# Shaping a nanobody against the toxin ParE1/3/4

An aspartate projects from a helix of the Burkholderiales toxin ParE1/3/4, offering a negative charge and hydrogen-bonding oxygens beside a stretch of leucines and isoleucines. This mixed surface is the target for a 117-residue nanobody. Every structure and binding outcome described here is a computational prediction, not a measurement.

Target sequence: MAKKPILQRAKALEDIDESLGYYLQNASPRIAHAFIDALEKAYAHIGKHPLSGSLRYAYELNMPDLRTWPLKRFPHLIFYIETAEHIEIWRVLHQQRDIPSWMHSTT

Starting nanobody: QVQLQESGGGLVEAGGSLRLSCLGSGLISDFLLMGWFRQAPGKEREFVASITNRGSYTNYADSVKGRFTISRDNAKNTVYLQMSSLKPEDTAVYYCAGASILSPSVWGQGTQVTVSS

This is the structural model for those sequences.
């Protein structure tokens, strides 16, 4: 049984760049690599169990298929949507960001 | 699986310049972090430079700051290391590496850089 491919949208890659840049500049290469490892584990989980992600923000954003999955040991949430052909990673956001204001401003 | 191949090494006089290239056999746009490392004979492999996926953040070892520049062209599947003001102590085998979420981390086979005095 083939897994759906995971595709990262440009904005998600920008989010990840910002987080990696932060850890490389303000912590250590070890912590930056731990962040990548956490993403790898989260993507593997999402690929195996795409319906396990929380729909918490789907209602607020009126995006019924939008799910989130938290990073282990980091305060980030992965925002993703499963389509018929693939899983799209939309954002990777720090939980302390103003998610309601951000989401309101994008509608 | 992406494989990485370095090129551009060679013999150069002190004070000279070289540009190393690292070509991926597949899309390097999946690598969240790419970098260059080097190993001189009898020494441990050491970090030289790194660059994030979008190119927005770079990091350099203190020994190469101001002399080396890392850059990345995801459309060409290539990472570059522009080296200038080369010193004999820069002599080493230079390795390209990439860290990805969707595949294992990858190392190239290395390219020799020799700086003569």
């Amino acid at each position: 049984m083939a897994k759906k491919p995971i595709l990262q949208r440009a904005k998600a890659l920008e989010d990840i760049d910002e987080s990696l840049g932060y850890y490389l500049q303000n912590a250590s290469p070890r912590i930056a690599h731990a962040f990548i490892d956490a993403l790898e584990k989260a993507y593997a989980h999402i690929g195996k169990h795409p319906l396990s992600g929380s729909l918490r923000y789907a209602y607020e954003l009126n995006m019924p298929d939008l799910r989130t999955w938290p990073l282990k040991r980091f305060p980030h949430l992965i925002f993703y949507i499963e389509t018929a052909e693939h899983i799209e990673i939309w954002r990777v956001l720090h939980q302390q960001r103003d998610i309601p204001s951000w989401m309101h401003s994008t509608t | 699986q992406v494989q990485l191949q370095e090129s551009g090494g060679g013999l150069v006089e002190a004070g000279g310049s070289l540009r190393l290239s690292c070509l991926g056999s597949g899309l390097i746009s999946d690598f969240l972090l790419m970098g260059w490392f080097r190993q001189a004979p009898g020494k441990e492999r050491e970090f030289v430079a790194s660059i994030t996926n979008r190119g927005s953040y770079t990091n350099y070892a203190d020994s190469v700051k101001g002399r080396f520049t890392i850059s990345r062209d995801n459309a060409k599947n290539t990472v570059y290391l522009q080296m200038s003001s080369l010193k004999p102590e820069d002599t080493a085998v230079y390795y390209c590496a990439g860290a990805s979420i969707l595949s294992p981390s990858v190392w190239g086979q290395g390219t020799q850089v020799t700086v003569s005095s």

Residues are numbered sequentially along each chain, not by an antibody scheme. In the starting model, the nanobody's CDR2 loop gathers around that aspartate, target Asp17, through Thr52, Asn53, Arg54 and Tyr57. In CDR1, Leu32 and Leu33 rest against target Ile36, while Ile101 of CDR3 meets target Leu39, Glu40 and Tyr43. Each variant is made from the current lead, the best design so far, and compared with it. Mutations are always in the nanobody.

## Isoleucine in place of Arg54

Grafting isoleucine onto position 54 in CDR2 is predicted to loosen the grip on the target. The arginine lies along target Leu13, Glu14 and Asp17, forms a salt bridge with Glu14 and has a backbone-mediated hydrogen bond to Asp17. The variant cannot be placed reliably on the target, plausibly because a short, uncharged side chain suits this acidic patch poorly.

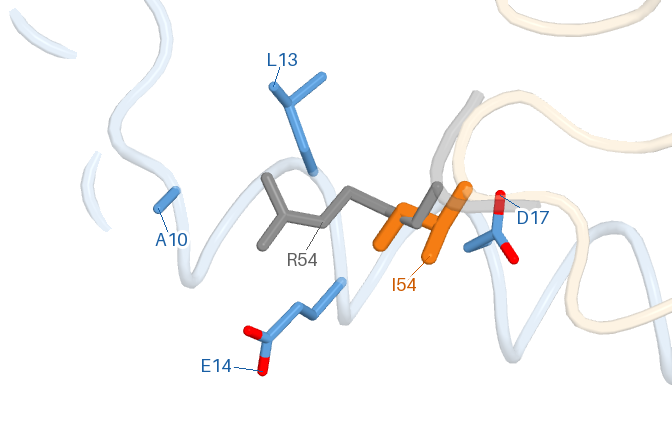
Isoleucine (orange) replaces Arg54 (gray) near target Leu13, Glu14 and Asp17 (blue). These views use one predicted model apiece and draw its polar contacts as dashes; the text goes by what most predictions agree on, which may be fewer bonds.

## Alanine in place of Ser56, serine in place of Tyr57

With these two CDR2 mutations, the modelled complex seems more loosely bound. Ser56 only grazes target Asp17, whereas Tyr57 spreads across Asp17, Glu18, Gly21 and Gln25. Serine could not cover that surface, but the variant has no dependable binding mode, and the pair cannot show which mutation is responsible.

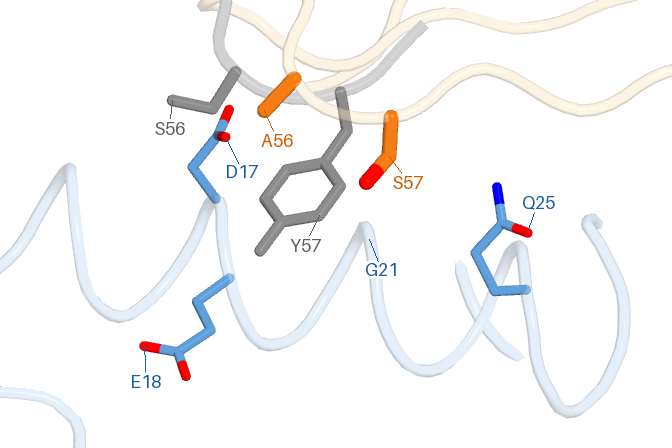
Alanine at 56 and serine at 57, with target Asp17, Glu18, Gly21 and Gln25.

## Alanine in place of Ser56

On its own, alanine at 56 is predicted to destabilize the complex, again leaving its geometry uncertain. The serine's faint contact with target Asp17 does not explain this; perhaps its hydroxyl helps shape the loop. The previous loss therefore cannot simply be blamed on removing Tyr57.

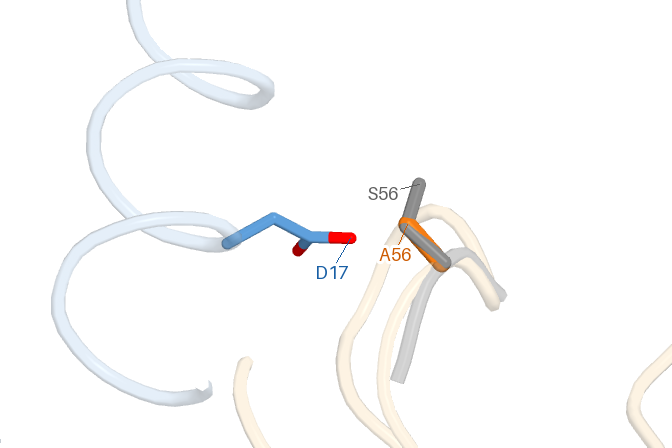
Alanine replaces Ser56 near target Asp17.

## Arginine in place of Ser100

The binder bearing arginine at 100 in CDR3 is expected to stick less well than the current lead. The serine merely brushes target Ile36, and no trustworthy placement emerges for the variant. A long, charged side chain may be awkward beside this hydrophobic surface, though the contacts do not establish that.

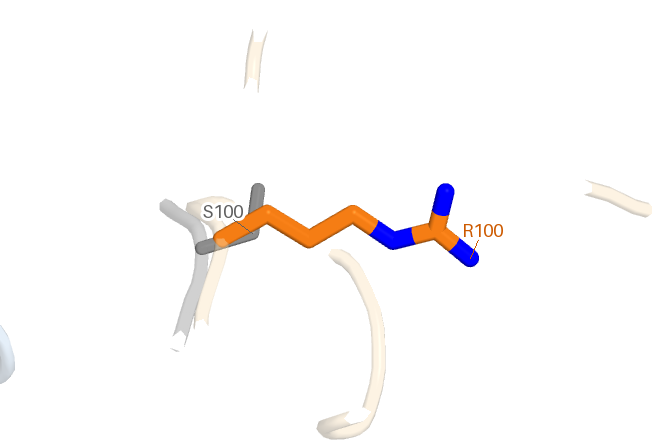
Arginine replaces Ser100, with no target residue close enough to be drawn.

## Phenylalanine in place of Leu33, valine in place of Ile101

Compared with the current lead, this variant shows a predicted loss of affinity. Leu33 touches target Ile36, and Ile101 sits against Leu39, Glu40 and Tyr43. The binder's position becomes uncertain although both replacements are hydrophobic, suggesting that shape matters at one or both sites.

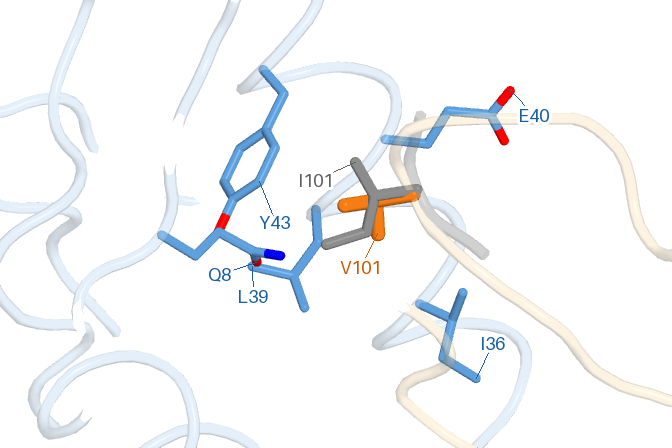
Valine replaces Ile101 near target Ile36, Leu39, Glu40 and Tyr43.

## Alanine in place of Leu33, serine in place of Asn53

The computed effect of this pair on binding is detrimental, and the model settles on no clear complex. Alanine shortens the side chain that reaches target Ile36, while serine alters a residue with a backbone-mediated hydrogen bond to Asp17. Lost hydrophobic contact is a reasonable explanation, but either mutation could contribute.

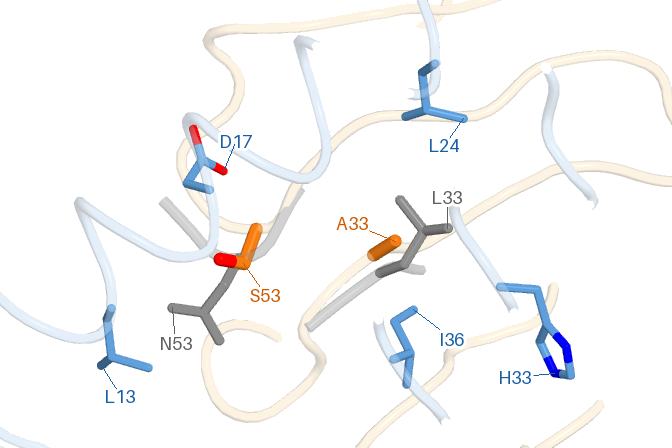
Alanine at 33 and serine at 53, with target Asp17, His33 and Ile36.

## Phenylalanine in place of Leu32, tyrosine in place of Leu33

Grafting two aromatic residues onto CDR1 weakens the predicted grip. Leu32 fits against target Ile16 and Ile36, with Leu33 also meeting Ile36. Rigid rings may crowd a space that leucines fill comfortably, although the variant's placement is too uncertain to reveal a clash.

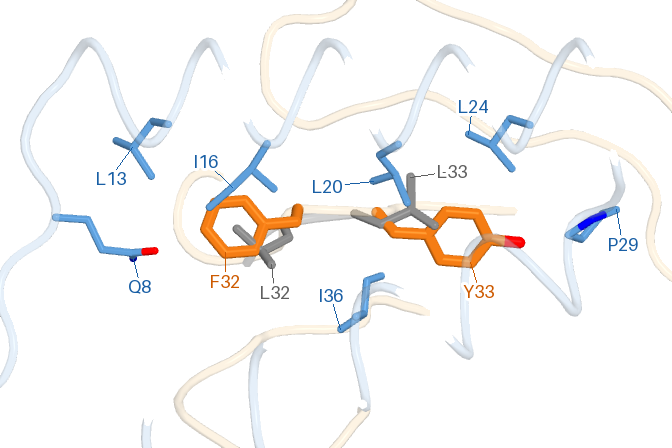
Phenylalanine at 32 and tyrosine at 33, with target Ile16, Leu20 and Ile36.

## Isoleucine in place of Asn53, threonine in place of Ala99

With these mutations in CDR2 and CDR3, the modelled complex seems far more tightly bound. Ala99 only skims target Ile36, but threonine nestles against Ile36 and His33 and hydrogen bonds to the histidine. Its methyl and hydroxyl groups suit such a partly polar spot. Ile53, meanwhile, gives up the hydrogen bond to Asp17 and hardly touches it.

The wider interface also shifts. Binder Leu33 gains target His33, framework Phe47 reaches target Pro29, and binder Asn59 hydrogen bonds to the backbone of target Leu24. In exchange, binder Thr52, Arg54 and Tyr57 lose close packing with target Asp17, Glu14 and Glu18, respectively. Neither mutation is tested alone, so the credit belongs to the pair, and both enter the current lead.

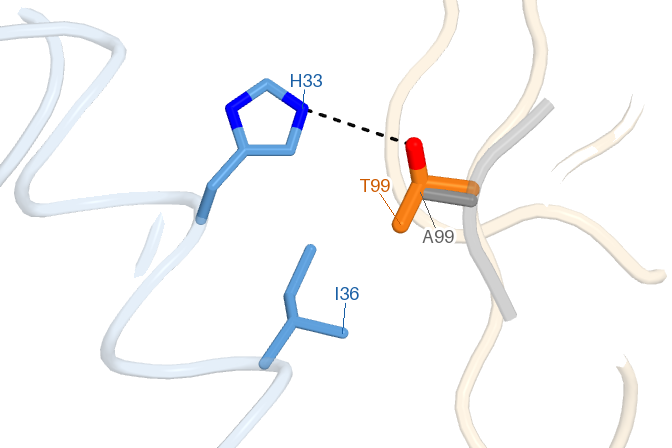
Threonine replaces Ala99 beside target His33 and Ile36.

## Arginine in place of Gly55

Arginine at 55 in CDR2 is predicted to stabilize the complex. It preserves the glycine's backbone hydrogen bond to target Asp17, adds side-chain contact there and forms a salt bridge with Glu18. Binder Tyr57 also leaves Asp17 to lie against Glu18 and hydrogen bond to it. A long, positive side chain appears to complement this acidic pair, and the mutation is carried forward.

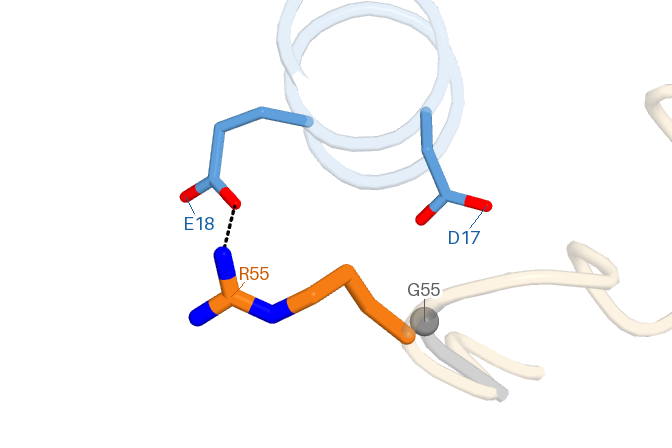
Arginine replaces Gly55 beside target Asp17 and Glu18.

## Lysine in place of Arg55

The binder bearing lysine at 55 is expected to stick about as well as the current lead. Lysine reproduces both the contacts with target Asp17 and the salt bridge with Glu18, suggesting that charge and reach matter more than arginine's particular head group. The lead keeps arginine.

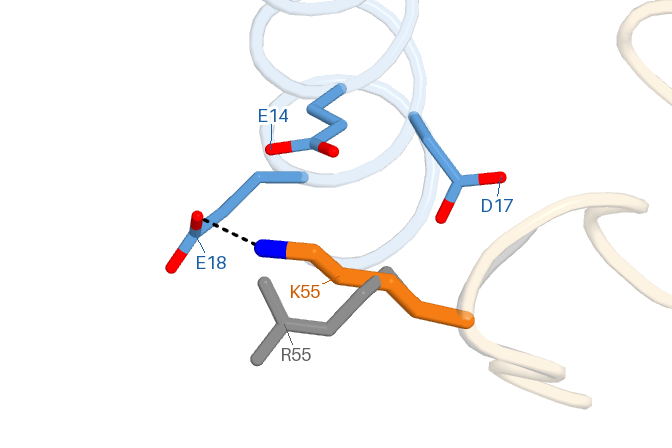
Lysine replaces Arg55 near target Glu14, Asp17 and Glu18.

## Tryptophan in place of Thr52, lysine in place of Thr58

Against the current lead, this CDR2 variant shows a large loss of predicted affinity and no credible binding mode. Thr52 hydrogen bonds to target Asp17 and rests on Leu20, whereas Thr58 only brushes Gln25. Tryptophan may be too bulky for the former role, but the lysine's share is unknown.

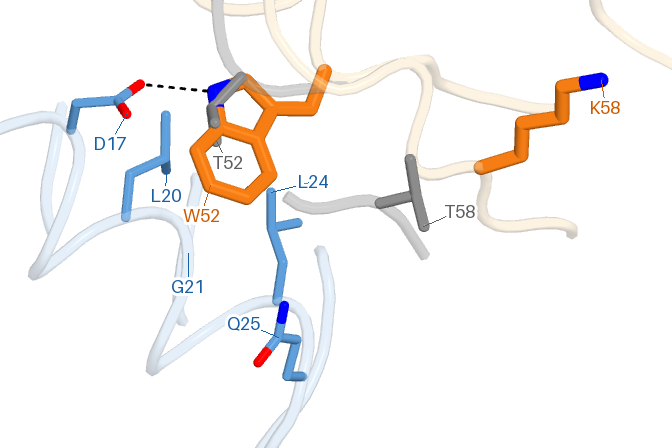
Tryptophan at 52 and lysine at 58, with target Asp17, Leu20 and Gln25.

## Glutamine in place of Leu33, tyrosine in place of Thr99

The modelled effect of these mutations on binding is unfavorable. Both original residues contact target His33 and Ile36. Glutamine leaves them and only grazes Leu20, while tyrosine keeps Ile36 and trades His33 for a hydrogen bond to Glu40.

Elsewhere, binder Leu32, Arg54 and Tyr57 gain contact with target Leu20, Glu14 and Gln25, respectively. However, binder Phe47 leaves Pro29, Tyr57 loses its packing against Glu18, and Asn59 loses its hydrogen bond to Leu24. The new contacts apparently do not repay those given up.

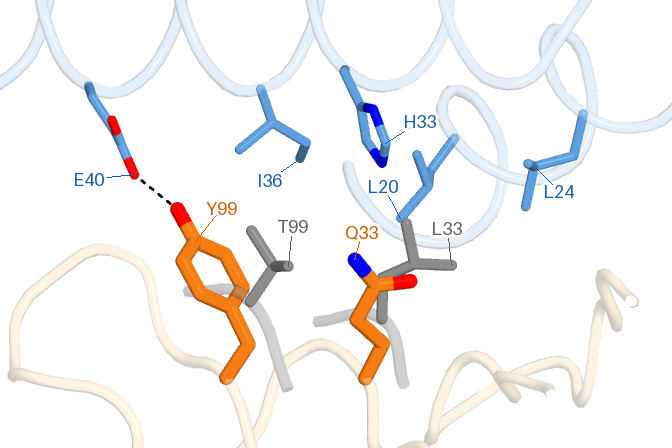
Glutamine at 33 and tyrosine at 99, with target Leu20, His33, Ile36 and Glu40.

## Glycine in place of Leu33, aspartate in place of Ser56

Grafting this pair onto the current lead greatly loosens the predicted grip, and the binder cannot be positioned with confidence. Glycine removes the side chain covering target His33 and Ile36. Ser56 has no steady target contact, but aspartate brings negative charge to a loop facing acidic residues. Either change could be costly.

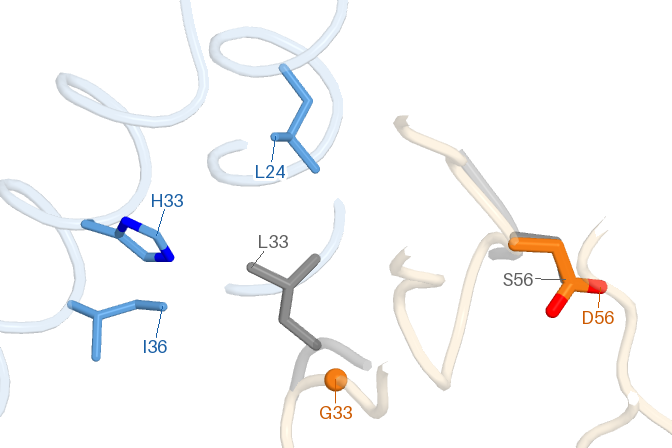
Glycine at 33 and aspartate at 56, with target Leu24, His33 and Ile36.

## Alanine in place of Thr52, glycine in place of Thr58

With both threonines trimmed, the modelled complex seems far more loosely bound and its arrangement is unclear. Alanine lacks the hydroxyl for bonding to target Asp17 and offers less to Leu20. Glycine sacrifices only a slight contact with Gln25 but may make the backbone more flexible. The two effects cannot be separated.

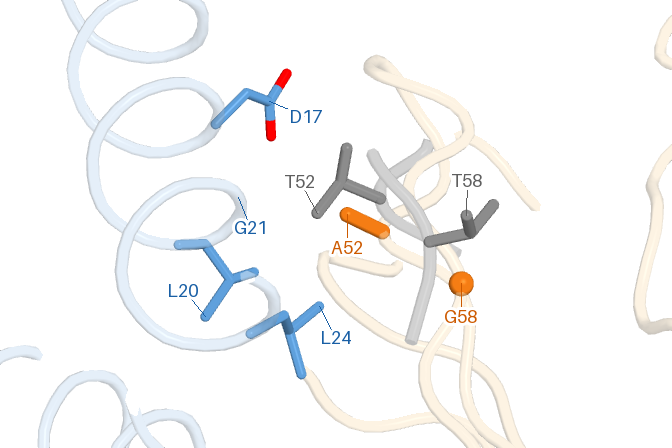
Alanine at 52 and glycine at 58, with target Asp17, Leu20 and Leu24.

## Phenylalanine in place of Asn59

Phenylalanine at 59 in CDR2 leaves the predicted stability about unchanged. Like asparagine, it lies against target Leu24 and Pro29, but the hydrogen bond to the Leu24 backbone disappears. Its larger nonpolar surface may offset that loss. The lead keeps asparagine.

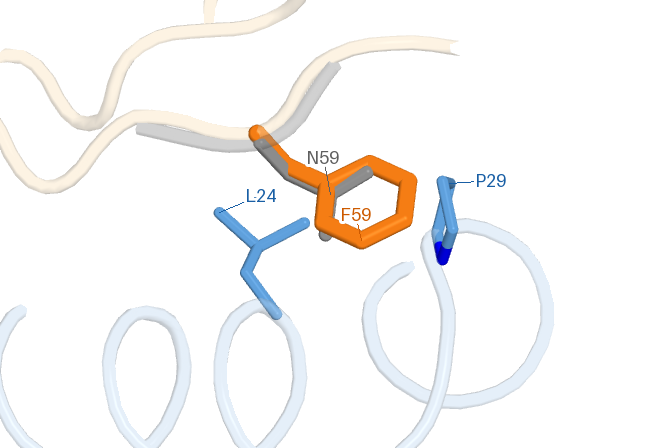
Phenylalanine replaces Asn59 beside target Leu24 and Pro29.

## Arginine in place of Ser50

The binder bearing arginine at 50 in CDR2 is predicted to stick worse than the current lead. Arginine turns the serine's faint touch on target Leu24 into full contact, and both CDR1 leucines gain target Leu20. Yet binder Leu33 loses target His33, Phe47 loses Pro29, and Asn59 loses its hydrogen bond to Leu24. The longer side chain seems to shift the binder off a better fit.

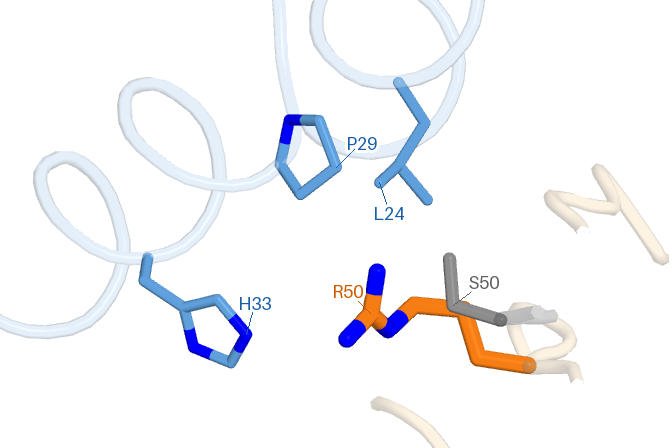
Arginine replaces Ser50 near target Leu24, Pro29 and His33.

## Lysine in place of Arg55, proline in place of Ile101

Relative to the current lead, this variant shows a gain in predicted affinity. Lysine keeps the interactions with target Asp17 and Glu18 and adds packing against Glu18. Proline retains target Leu39, Glu40 and Tyr43 while also reaching Ile36. Because lysine alone is neutral, proline is the likely source of the gain, perhaps by fitting snugly and stiffening CDR3. Both mutations are carried forward.

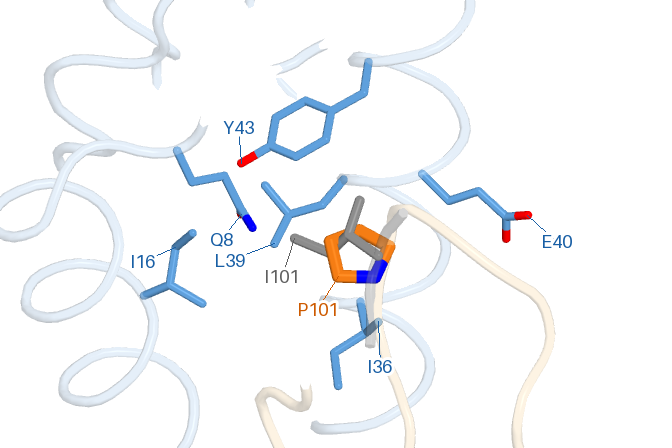
Proline replaces Ile101 among target Ile36, Leu39, Glu40 and Tyr43.

## Isoleucine in place of Thr58, tryptophan in place of Ser100

The computed effect of this pair on binding is strongly detrimental, with no reliable placement of the binder. Thr58 only skims target Leu24 and Gln25, as Ser100 does Ile36, so lost contacts explain little. Tryptophan may crowd the interface, but the isoleucine could also contribute.

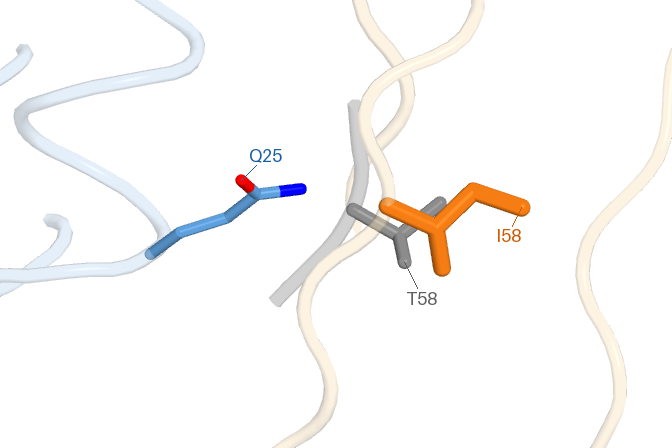
Isoleucine replaces Thr58 near target Gln25.

## The final design

The best design overall carries isoleucine in place of Asn53, lysine in place of Gly55, threonine in place of Ala99 and proline in place of Ile101. It is predicted to bind far better than the starting nanobody, and its interface is modelled with confidence.

Final nanobody: QVQLQESGGGLVEAGGSLRLSCLGSGLISDFLLMGWFRQAPGKEREFVASITIRKSYTNYADSVKGRFTISRDNAKNTVYLQMSSLKPEDTAVYYCAGTSPLSPSVWGQGTQVTVSS

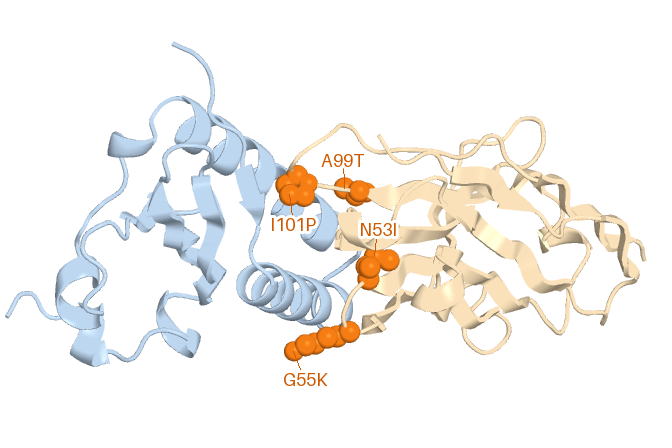
The whole final complex, with the target pale blue, the binder pale orange and side chains that differ from the start as orange spheres.

## What this target wants from a binder

At target Asp17 and Glu18, the predictions favor hydrogen bonding and positive charge: binder Thr52, Arg54, either lysine or arginine at 55, and Tyr57 alongside. Around target Ile36, they favor modestly sized side chains with nonpolar surface: leucines at 32 and 33, threonine at 99 (introduced together with Ile53) and proline at 101. Binder Leu102 extends this patch to target Ile6 and Tyr43. Target Leu24 and Pro29 accept asparagine or phenylalanine at binder position 59, with Phe47 also meeting Pro29.

The predictions disfavor isoleucine at 54, alanine at 56 and arginine at 50 or 100, so positive charge appears useful only where it finds a partner. Every variant that replaces Leu33, Thr52 or Thr58 also fares worse, though always with a second mutation present. Even residues that scarcely touch the target deserve caution, and a new contact seems worthwhile only when the surrounding fit survives.